The target is a CheW-like domain-containing protein from Prochlorothrix hollandica.

Target sequence: MLMLICQIKSHWYALEATHVVEVIPRVPLRQVPNTPPYIAGLLNYRGTIVPIIDLSILIENETPSQPYLSTRIIMIRYQVAGHQAWQSLGLIAEQVTETLNPSAKDIKPLNLETQGSDYLGGMILNDRGMVQCIDLDKLFVFLRSDTLLTALTPPPSLAPSP

Starting minibinder sequence: GKLTKEEKRKLAKKLLKAYMDYQLKDEVEFMKEKFGIKLDKKLVEKLKKKYFKEAYQGYKESDGEDEFEIEVFAHLLTALWKIAEELKEAINQ

In silico complex, binder last:
């Protein structure tokens, strides 16, 4: 299972690389007032309007991600199980470093006092220490259930032409 | 071509309606299938009509600040989130 490693504040996270379209530099976003604080804004990504999530706020419950030179937006395209439409999302991380290919046995069950977040999966021990896995399917489900409607899916009649 | 202000307003209204109709129908089905939660369809329709009007008014007040599509989506996202908050409150009662 190929995993992308990223840093959010002082902690290391991993997510399945198969859903990553690309990693881009932090660019200006259209801020949207009166949305959850973890919505950093909107981006016109190759003709599609994509919501951008600030993982420092969502996962760490901290201040917004710092605009370091290393700060990136991880562009994701995902199809939630049992749903036909593809979902697009951007995730801000303060560093994106490398990929790992851990086996299932290398991922240890999570047993943290902060086990309130359904989308946090097992842990990987590597040279950086403990790396927290993010389950993208559960993350998309959480975002939709927490706000009911955070993912923007184009109607088929309005989808852009290839 | 370049659209006039009036043409942009007509298109924005059409896009807001189409996106809200689709997103809310999709969300009703998703919540039922994923969590077994049946959203009150009459409440969803009431909130959709209320916040569609607000979104379109907000678009008209803010047009020209950014690119056309991103302006429409900013007001769409605000409206969807307000609907989500009211639905969440209704579920918790």
């Amino acid at each position: 299972m190929l995993m992308l490693i990223c840093q959010i504040k002082s902690h290391w996270y991993a997510l399945e690389a198969t859903h990553v379209v690309e990693v881009i530099p932090r660019v200006p976003l259209r801020q949207v007032p009166n949305t959850p604080p973890y919505i950093a804004g909107l981006l016109n990504y190759r003709g599609t309007i994509v919501p951008i999530i600030d993982l420092s706020i969502l996962i760490e419950n901290e201040t917004p991600s710092q605009p370091y030179l290393s700060t990136r937006i991880i562009m994701i395209r995902y199809q939630v199980a049992g749903h036909q439409a593809w979902q697009s999302l951007g995730l801000i991380a303060e560093q994106v470093t490398e990929t790992l290919n851990p086996s299932a046995k290398d991922i240890k069950p999570l047993n943290l006092e902060t086990q309130g977040s359904d989308y946090l999966g097992g842990m990987i021990l590597n040279d950086r220490g403990m790396v927290q896995c993010i389950d993208l399917d559960k993350l998309f489900v959480f975002l939709r259930s927490d706000t009911l409607l955070t993912a923007l899916t184009p109607p088929p009649s309005l989808a852009p032409s290839p | 071509g370049k659209l006039t202000k009036e043409e942009k307003r007509k298109l924005a209204k059409k896009l807001l309606k189409a996106y809200m109709d689709y997103q809310l129908k999709d969300e009703v089905e998703f919540m039922k299938e994923k969590f077994g939660i049946k959203l009150d369809k009459k409440l969803v329709e009431k909130l959709k009509k209320k916040y569609f009007k607000e979104a379109y008014q907000g678009y008209k007040e803010s047009d020209g600040e950014d690119e056309f599509e991103i302006e429409v989506f900013a007001h769409l996202l605000t409206a969807l989130w307000k609907i989500a908050e009211e639905l969440k409150e209704a579920i918790n009662q």

All structures and binding outcomes described here are predicted by computation, and none is measured.

## Mutant 1: positions 23 and 84

The binder's glutamine 23 changes to histidine, and alanine 84 to serine. Gln23, in helix 1, only grazes the target's Ala151, Leu152 and Thr153; Ala84, in helix 3, rests on its Thr147 and Leu148. The mutant is predicted to bind more tightly and becomes the running best. His23 packs against Ala151 and Thr153 and hydrogen-bonds to their backbone, while Ser84 bonds to the backbone of Asp146. Either substitution may help by satisfying exposed main-chain groups.

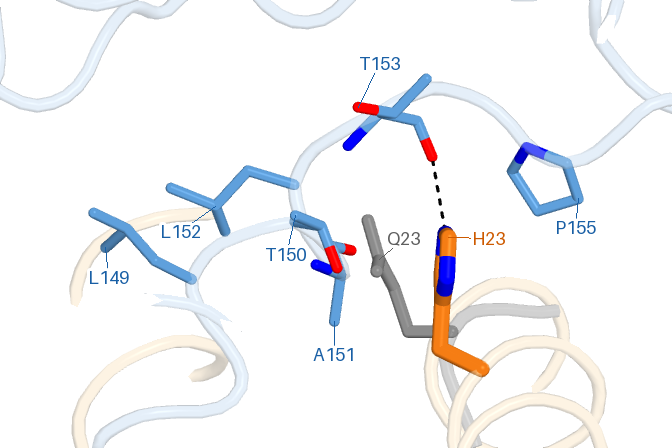
Glutamine 23 (old side chain, gray) to histidine (new, orange), with target residues in blue, including Ala151 and Thr153. Each close-up shows one of several predicted models, with close polar atoms joined by dashes; the discussion ignores those that don't recur across predictions.

## Mutant 2: positions 19, 22 and 27

In helix 1, tyrosine 19 changes to leucine, tyrosine 22 to methionine and glutamate 27 to valine. The tyrosines cover the target's stretch from Leu152 to Leu158, and Glu27 forms a salt bridge with its Arg144. Binding is predicted to be much weaker. Leu19 retains only Pro154 and Pro155, Met22 only Pro155, and the salt bridge disappears. Aromatic rings pack well against prolines, so their removal is one plausible cause.

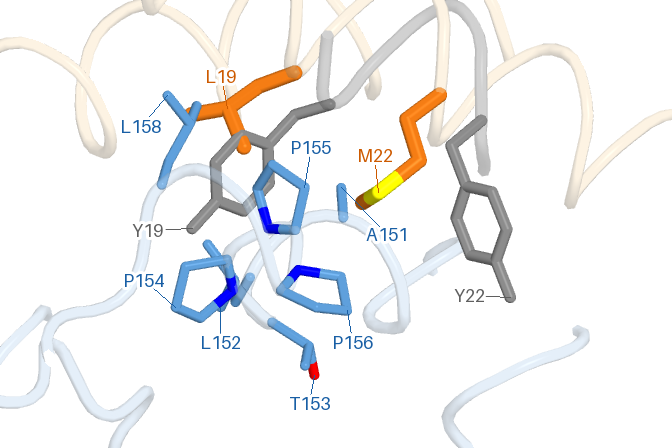
Tyrosine 19 to leucine and tyrosine 22 to methionine, near target Pro154, Pro155 and Pro156.

## Mutant 3: position 30

Phenylalanine 30 of helix 1, which lies against the target's Arg144, changes to tyrosine. The substitution is predicted to be harmful. Tyr30 still packs on Arg144, but the binder's Tyr19 loses Thr153 and its Ser84 loses the bond to Asp146. The added hydroxyl may shift the binder, though the local contacts offer no explanation.

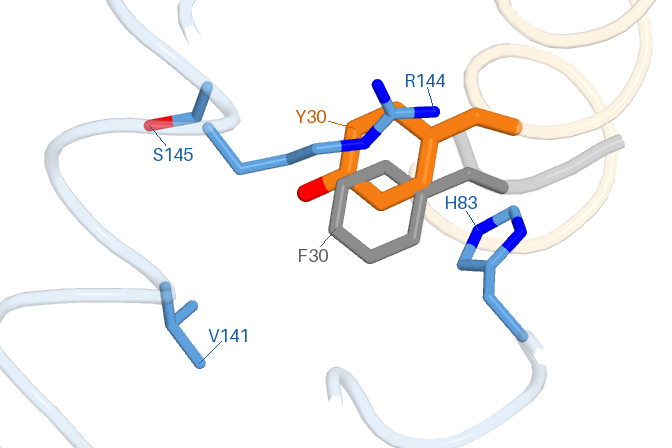
Phenylalanine 30 to tyrosine, beside target Val141, Arg144 and Ser145.

## Mutant 4: position 35

Phenylalanine 35, also in helix 1, changes to leucine. Its ring packs on the target's Ser145. The result is a poorer predicted binder. Leu35 hardly reaches Ser145, suggesting that this position needs the length of the ring as well as its hydrophobicity.

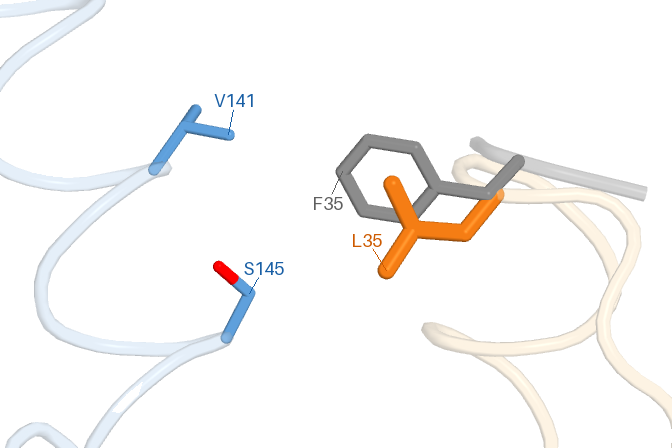
Phenylalanine 35 to leucine, with target Val141 and Ser145.

## Mutant 5: position 27

Glutamate 27 changes to tyrosine. The glutamate pairs with the target's Arg144 and touches Leu148. This substitution is predicted to stabilize the complex and joins the running best. Tyr27 packs on Ser145 and Leu148 and hydrogen-bonds to the Ser145 backbone, and the binder's Met31 now meets Ser145 too. Close packing probably outweighs the lost salt bridge, especially as the binder's Asp26 still pairs with Arg144.

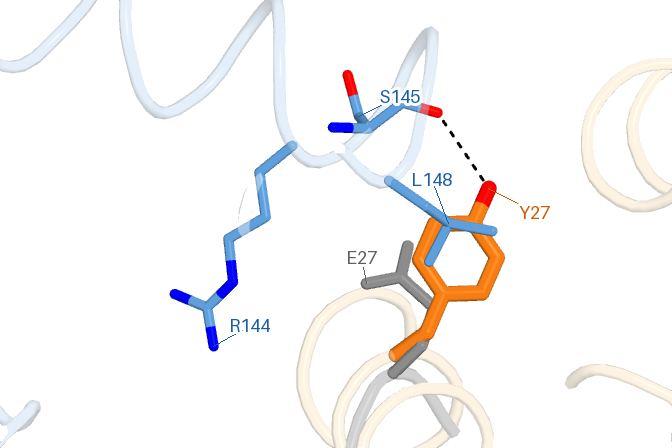
Glutamate 27 to tyrosine, alongside target Arg144, Ser145 and Leu148.

## Mutant 6: position 73

In helix 3, phenylalanine 73 changes to tyrosine. The original ring touches both Ile49, on a target strand, and Leu152. The mutant is predicted to bind more weakly. Tyr73 keeps Ile49 but exchanges Leu152 for Leu42, and the binder's Tyr22 leaves Pro155 and Pro156. A hydroxyl seems to fit this nonpolar site poorly, unsettling the neighboring target segment.

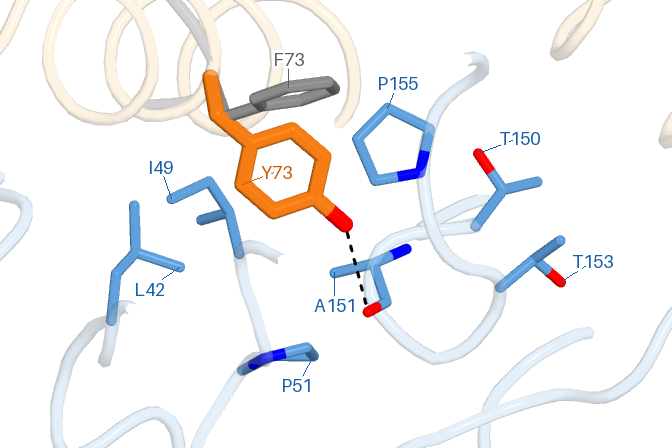
Phenylalanine 73 to tyrosine, near target Leu42, Ile49 and Pro155.

## Mutant 7: positions 23 and 81

Histidine 23 changes to methionine, and tryptophan 81 to phenylalanine. His23 bonds to the target backbone at Ala151 and Thr153; Trp81, in helix 3, spans the target's Asn34, Thr35, Pro36 and Thr147. Together the substitutions are predicted to be harmful. Met23 packs on Leu152 without those hydrogen bonds, and the smaller Phe81 falls short of Thr147. Either loss could be responsible.

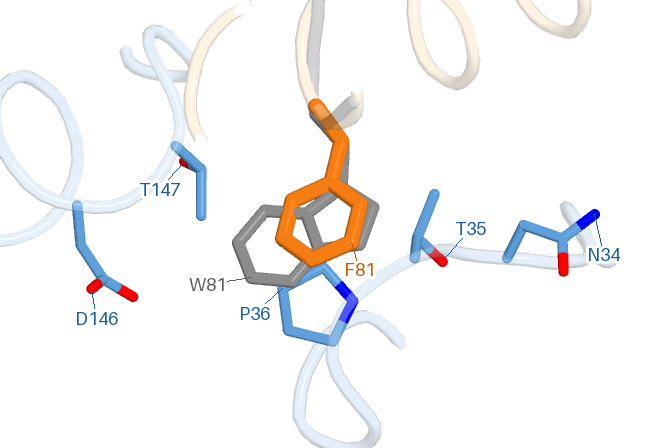
Tryptophan 81 to phenylalanine, with target Asn34, Thr35, Pro36 and Thr147.

## Mutant 8: positions 18, 24 and 71

Alanine 18 changes to leucine, leucine 24 to methionine and glutamate 71 to aspartate. On the target, Ala18 meets Leu158, Leu24 brushes Leu148, and Glu71 forms a salt bridge with Arg30. This mutant is a poorer predicted binder. Leu18, despite its size, only skims Pro155 and Leu158; Met24 stays marginal, and Asp71 keeps the bridge. These small differences point to no clear cause.

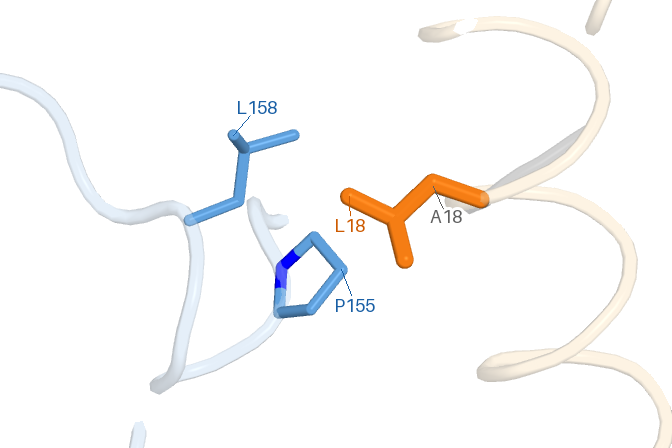
Alanine 18 to leucine, next to target Pro155 and Leu158.

## Mutant 9: positions 19 and 27

Tyrosine 19 changes to isoleucine, and tyrosine 27 to tryptophan. Tyr19 lies along the target's Leu152, Pro154, Pro155 and Leu158, while Tyr27 engages Ser145 and Leu148. The pair is predicted to destabilize the complex. Ile19 holds only Pro155, whereas Trp27 keeps Leu148 and finds a backbone hydrogen bond at Arg144. The shrunken footprint at position 19 is the likelier cause, although this mutant cannot separate the two.

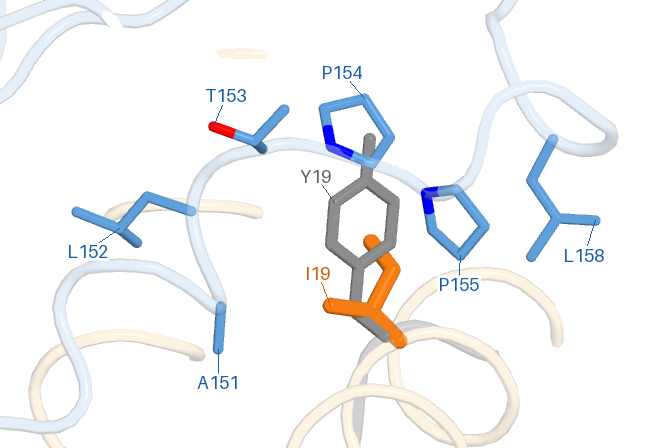
Tyrosine 19 to isoleucine, with target Leu152, Pro154, Pro155 and Leu158.

## Mutant 10: positions 23, 26 and 70

Histidine 23 and aspartate 26 each change to glutamine, and isoleucine 70 to aspartate. His23 bonds to the target backbone, Asp26 pairs with the target's Arg144, and Ile70, in helix 3, nestles among its Arg30, Leu42, Leu43 and Ile49. The mutant is predicted to bind far more weakly. No reliable bound arrangement emerges, so new contacts cannot be read. A carboxylate in the largely hydrophobic site at position 70 is a reasonable suspect, alongside the removal of polar anchors.

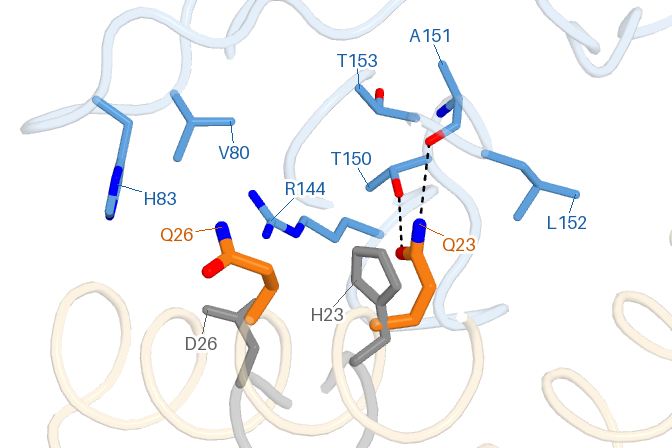
Histidine 23 to glutamine and aspartate 26 to glutamine, near target Arg144, Ala151 and Thr153.

## Mutant 11: positions 30 and 67

Phenylalanine 30 changes to valine, and glutamate 67 to aspartate. Phe30 rests on the target's Arg144 and Ser145; Glu67, in a binder loop, hydrogen-bonds to its Asn44. The combination is predicted to be strongly harmful. Val30 keeps the same partners with less surface to offer, Asp67 makes no lasting contact, and the binder's Asp66 loses its salt bridge to the target's Arg30. Both side chains may simply be too short.

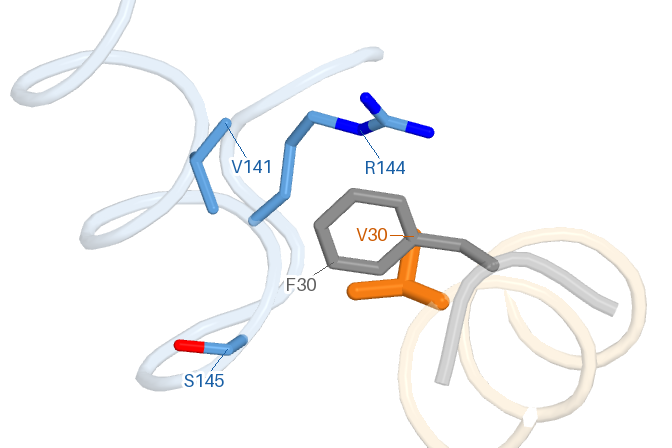
Phenylalanine 30 to valine, beside target Val141, Arg144 and Ser145.

## Mutant 12: position 67

Glutamate 67, the partner of the target's Asn44, changes to methionine. Predicted binding weakens. Met67 has a similar length but scarcely touches Asn44, and the binder's Tyr19 and Tyr22 also lose some packing. With the aspartate variant, this suggests that the position needs both reach and a good hydrogen-bond acceptor.

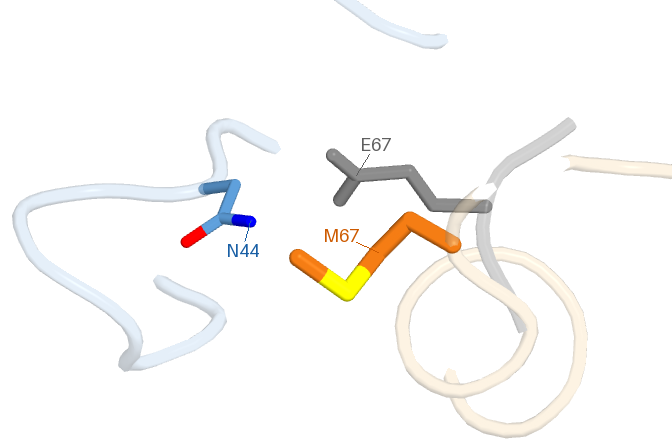
Glutamate 67 to methionine, with target Asn44.

## Mutant 13: positions 22, 27 and 70

Tyrosine 22 changes to tryptophan, tyrosine 27 to arginine and isoleucine 70 to glutamate. On the target, Tyr22 covers Pro155 and Pro156, Tyr27 meets Ser145 and Leu148, and Ile70 fills the site around Leu42 and Ile49. The result is a much poorer predicted binder, whose placement is too uncertain to assign contacts. Position 70 again carries an acid, but Arg27 could also repel the target's Arg144, and Trp22 may be too bulky.

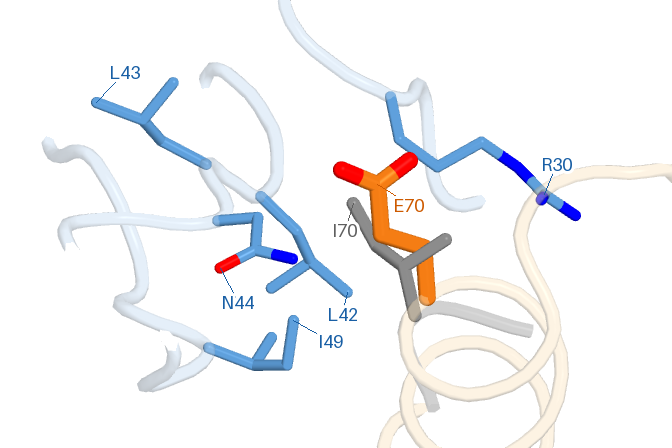
Isoleucine 70 to glutamate, among target Arg30, Leu42, Leu43 and Ile49.

## Mutant 14: position 73

Phenylalanine 73, which links the target's Ile49 and Leu152, changes to glutamate. This substitution is predicted to destabilize the complex severely. Glu73 touches only Ile49, and the binder's Tyr19 also lets go of Leu152. Placing a charge against nonpolar side chains probably costs hydration with little in return.

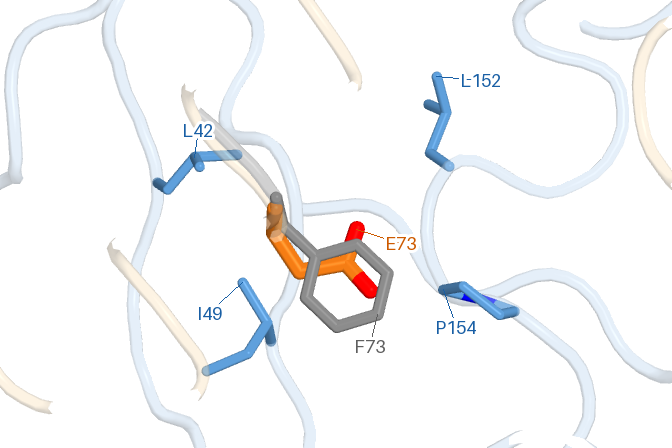
Phenylalanine 73 to glutamate, with target Leu42, Ile49 and Leu152.

## Mutant 15: positions 26, 73 and 88

Aspartate 26 changes to tyrosine, phenylalanine 73 to valine and lysine 88 to arginine. Asp26 and Lys88 form salt bridges with the target's Arg144 and Asp146, respectively, and Phe73 touches Ile49 and Leu152. Much weaker binding is predicted. Arg88 preserves the lysine's interactions, but Tyr26 trades its bridge for packing on the target's His83, and Val73 meets Leu42 and Ile49 while missing Leu152. Every replacement of Phe73 so far loses Leu152, suggesting that contact matters, though the lost bridge may contribute here.

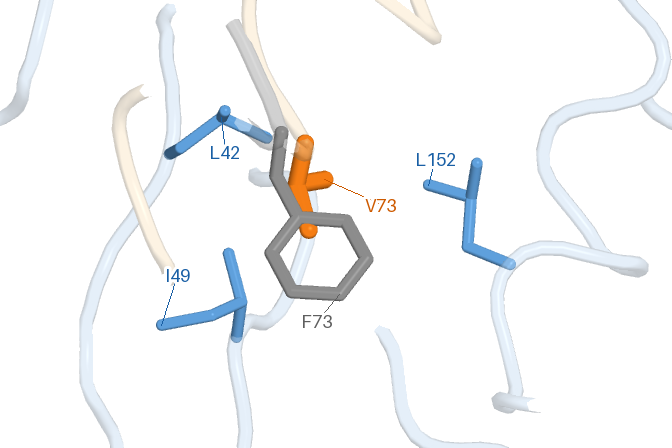
Phenylalanine 73 to valine, near target Leu42, Ile49 and Leu152.

## Mutant 16: positions 70, 78 and 80

In helix 3, isoleucine 70 changes to leucine, threonine 78 to isoleucine and leucine 80 to alanine. Ile70 packs on the target's Arg30, Leu42, Leu43 and Ile49, Thr78 bonds to the Pro33 backbone, and Leu80 touches Leu148 and Ala151. The set is predicted to be helpful and becomes the running best. Leu70 keeps the same partners, Ile78 packs on Val32, and Ala80 retains Leu148. The binder's Leu77 gains Ile39, and its His23 gains a backbone bond to Thr150. A snugger nonpolar fit is plausible, but no single substitution can take the credit.

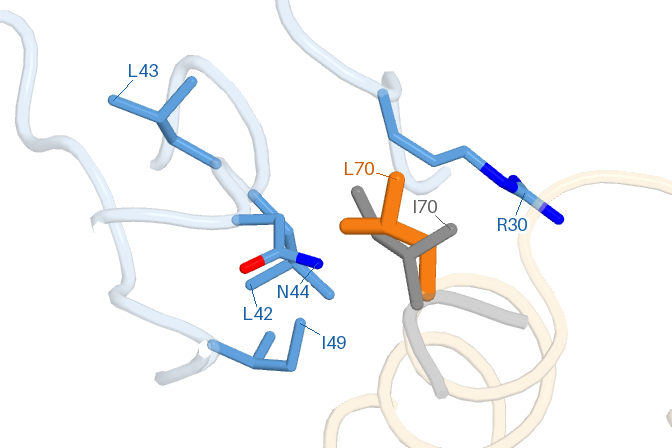
Isoleucine 70 to leucine, among target Arg30, Leu42, Leu43 and Ile49.

## Mutant 17: position 27

Tyrosine 27, which packs on the target's Ser145 and Leu148 and bonds to the Ser145 backbone, changes to tryptophan. The substitution is predicted to be harmless, with no clear gain, so Tyr27 stays. Trp27 keeps Leu148 and bonds to the Arg144 backbone instead. Either polar aromatic seems to serve, which strengthens the case against Ile19 in mutant 9.

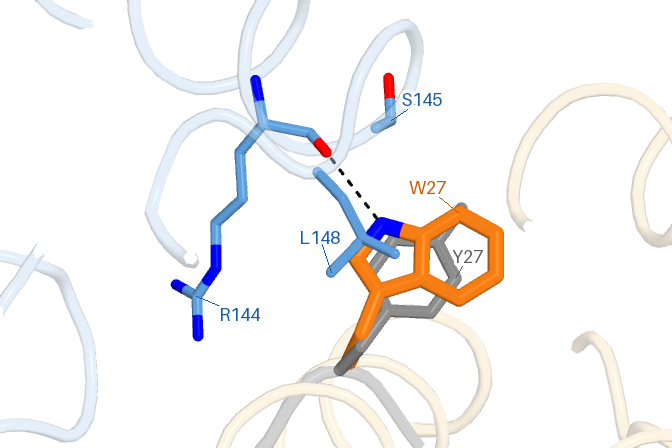
Tyrosine 27 to tryptophan, alongside target Arg144, Ser145 and Leu148.

## Mutant 18: positions 24 and 30

Leucine 24 changes to phenylalanine, and phenylalanine 30 to glutamine. Leu24 only brushes the target's Leu148, while Phe30 lies on Arg144 and Ser145. The mutant is predicted to bind more weakly. Phe24 now packs on Leu148, but Gln30 hardly meets Arg144, and the binder's Tyr27 and Met31 both lose Ser145. The plain ring at position 30 may support this whole patch, though Phe24 could also disturb it.

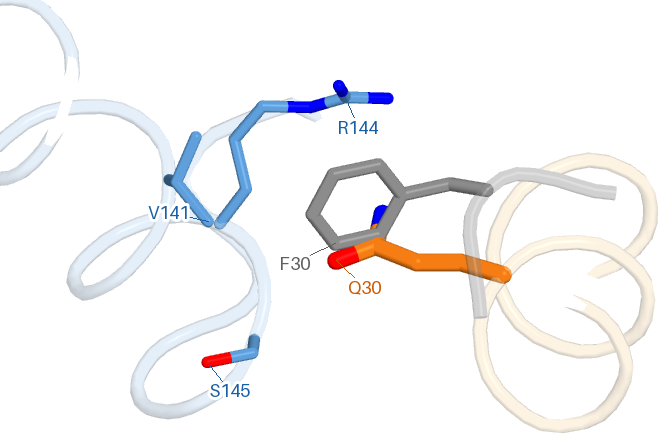
Phenylalanine 30 to glutamine, beside target Val141, Arg144 and Ser145.

## What the target asks of a binder

The best design overall is mutant 16, a far better predicted binder than the start. It carries His23, Tyr27, Leu70, Ile78, Ala80 and Ser84, and its interface is predicted with confidence.

Final sequence: GKLTKEEKRKLAKKLLKAYMDYHLKDYVEFMKEKFGIKLDKKLVEKLKKKYFKEAYQGYKESDGEDEFELEVFAHLLIAAWKISEELKEAINQ

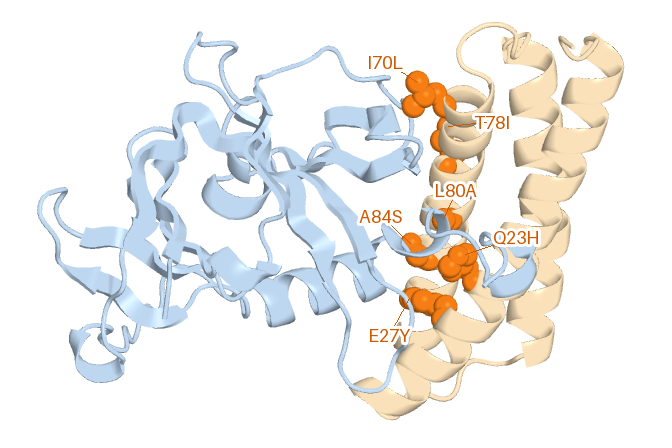
The final complex, with the target pale blue, the binder pale orange and the side chains that differ from the start as orange spheres.

On binder helix 1, the predictions favor aromatic rings: Tyr19 and Tyr22 against the target's proline-rich stretch, Phe30 and Phe35 along its Val141 to Ser145, and tyrosine or tryptophan at position 27 to combine packing with a backbone hydrogen bond.

On helix 3, they favor nonpolar surfaces: leucine at position 70 against the target's Leu42, Leu43 and Ile49, phenylalanine at 73 linking Ile49 to Leu152, Leu77 and Ile78 on Val32, and Trp81 spanning Pro36 and Thr147. Alanine suffices at position 80.

The favored design adds well-placed polar groups. His23 and Ser84 bond to the target backbone, and Asp26, Glu71 and Lys88 pair with the target's Arg144, Arg30 and Asp146. Glu67 is also worth keeping, although its bond to Asn44 is not evident in the final model.

The predictions disfavor acids at binder positions 70 and 73, an added hydroxyl on Phe30 or Phe73, and smaller replacements for the interface rings. The evidence is clearest at positions 30, 35, 67 and 73, where substitutions made alone weaken predicted binding; most other preferences are inferred from combined substitutions.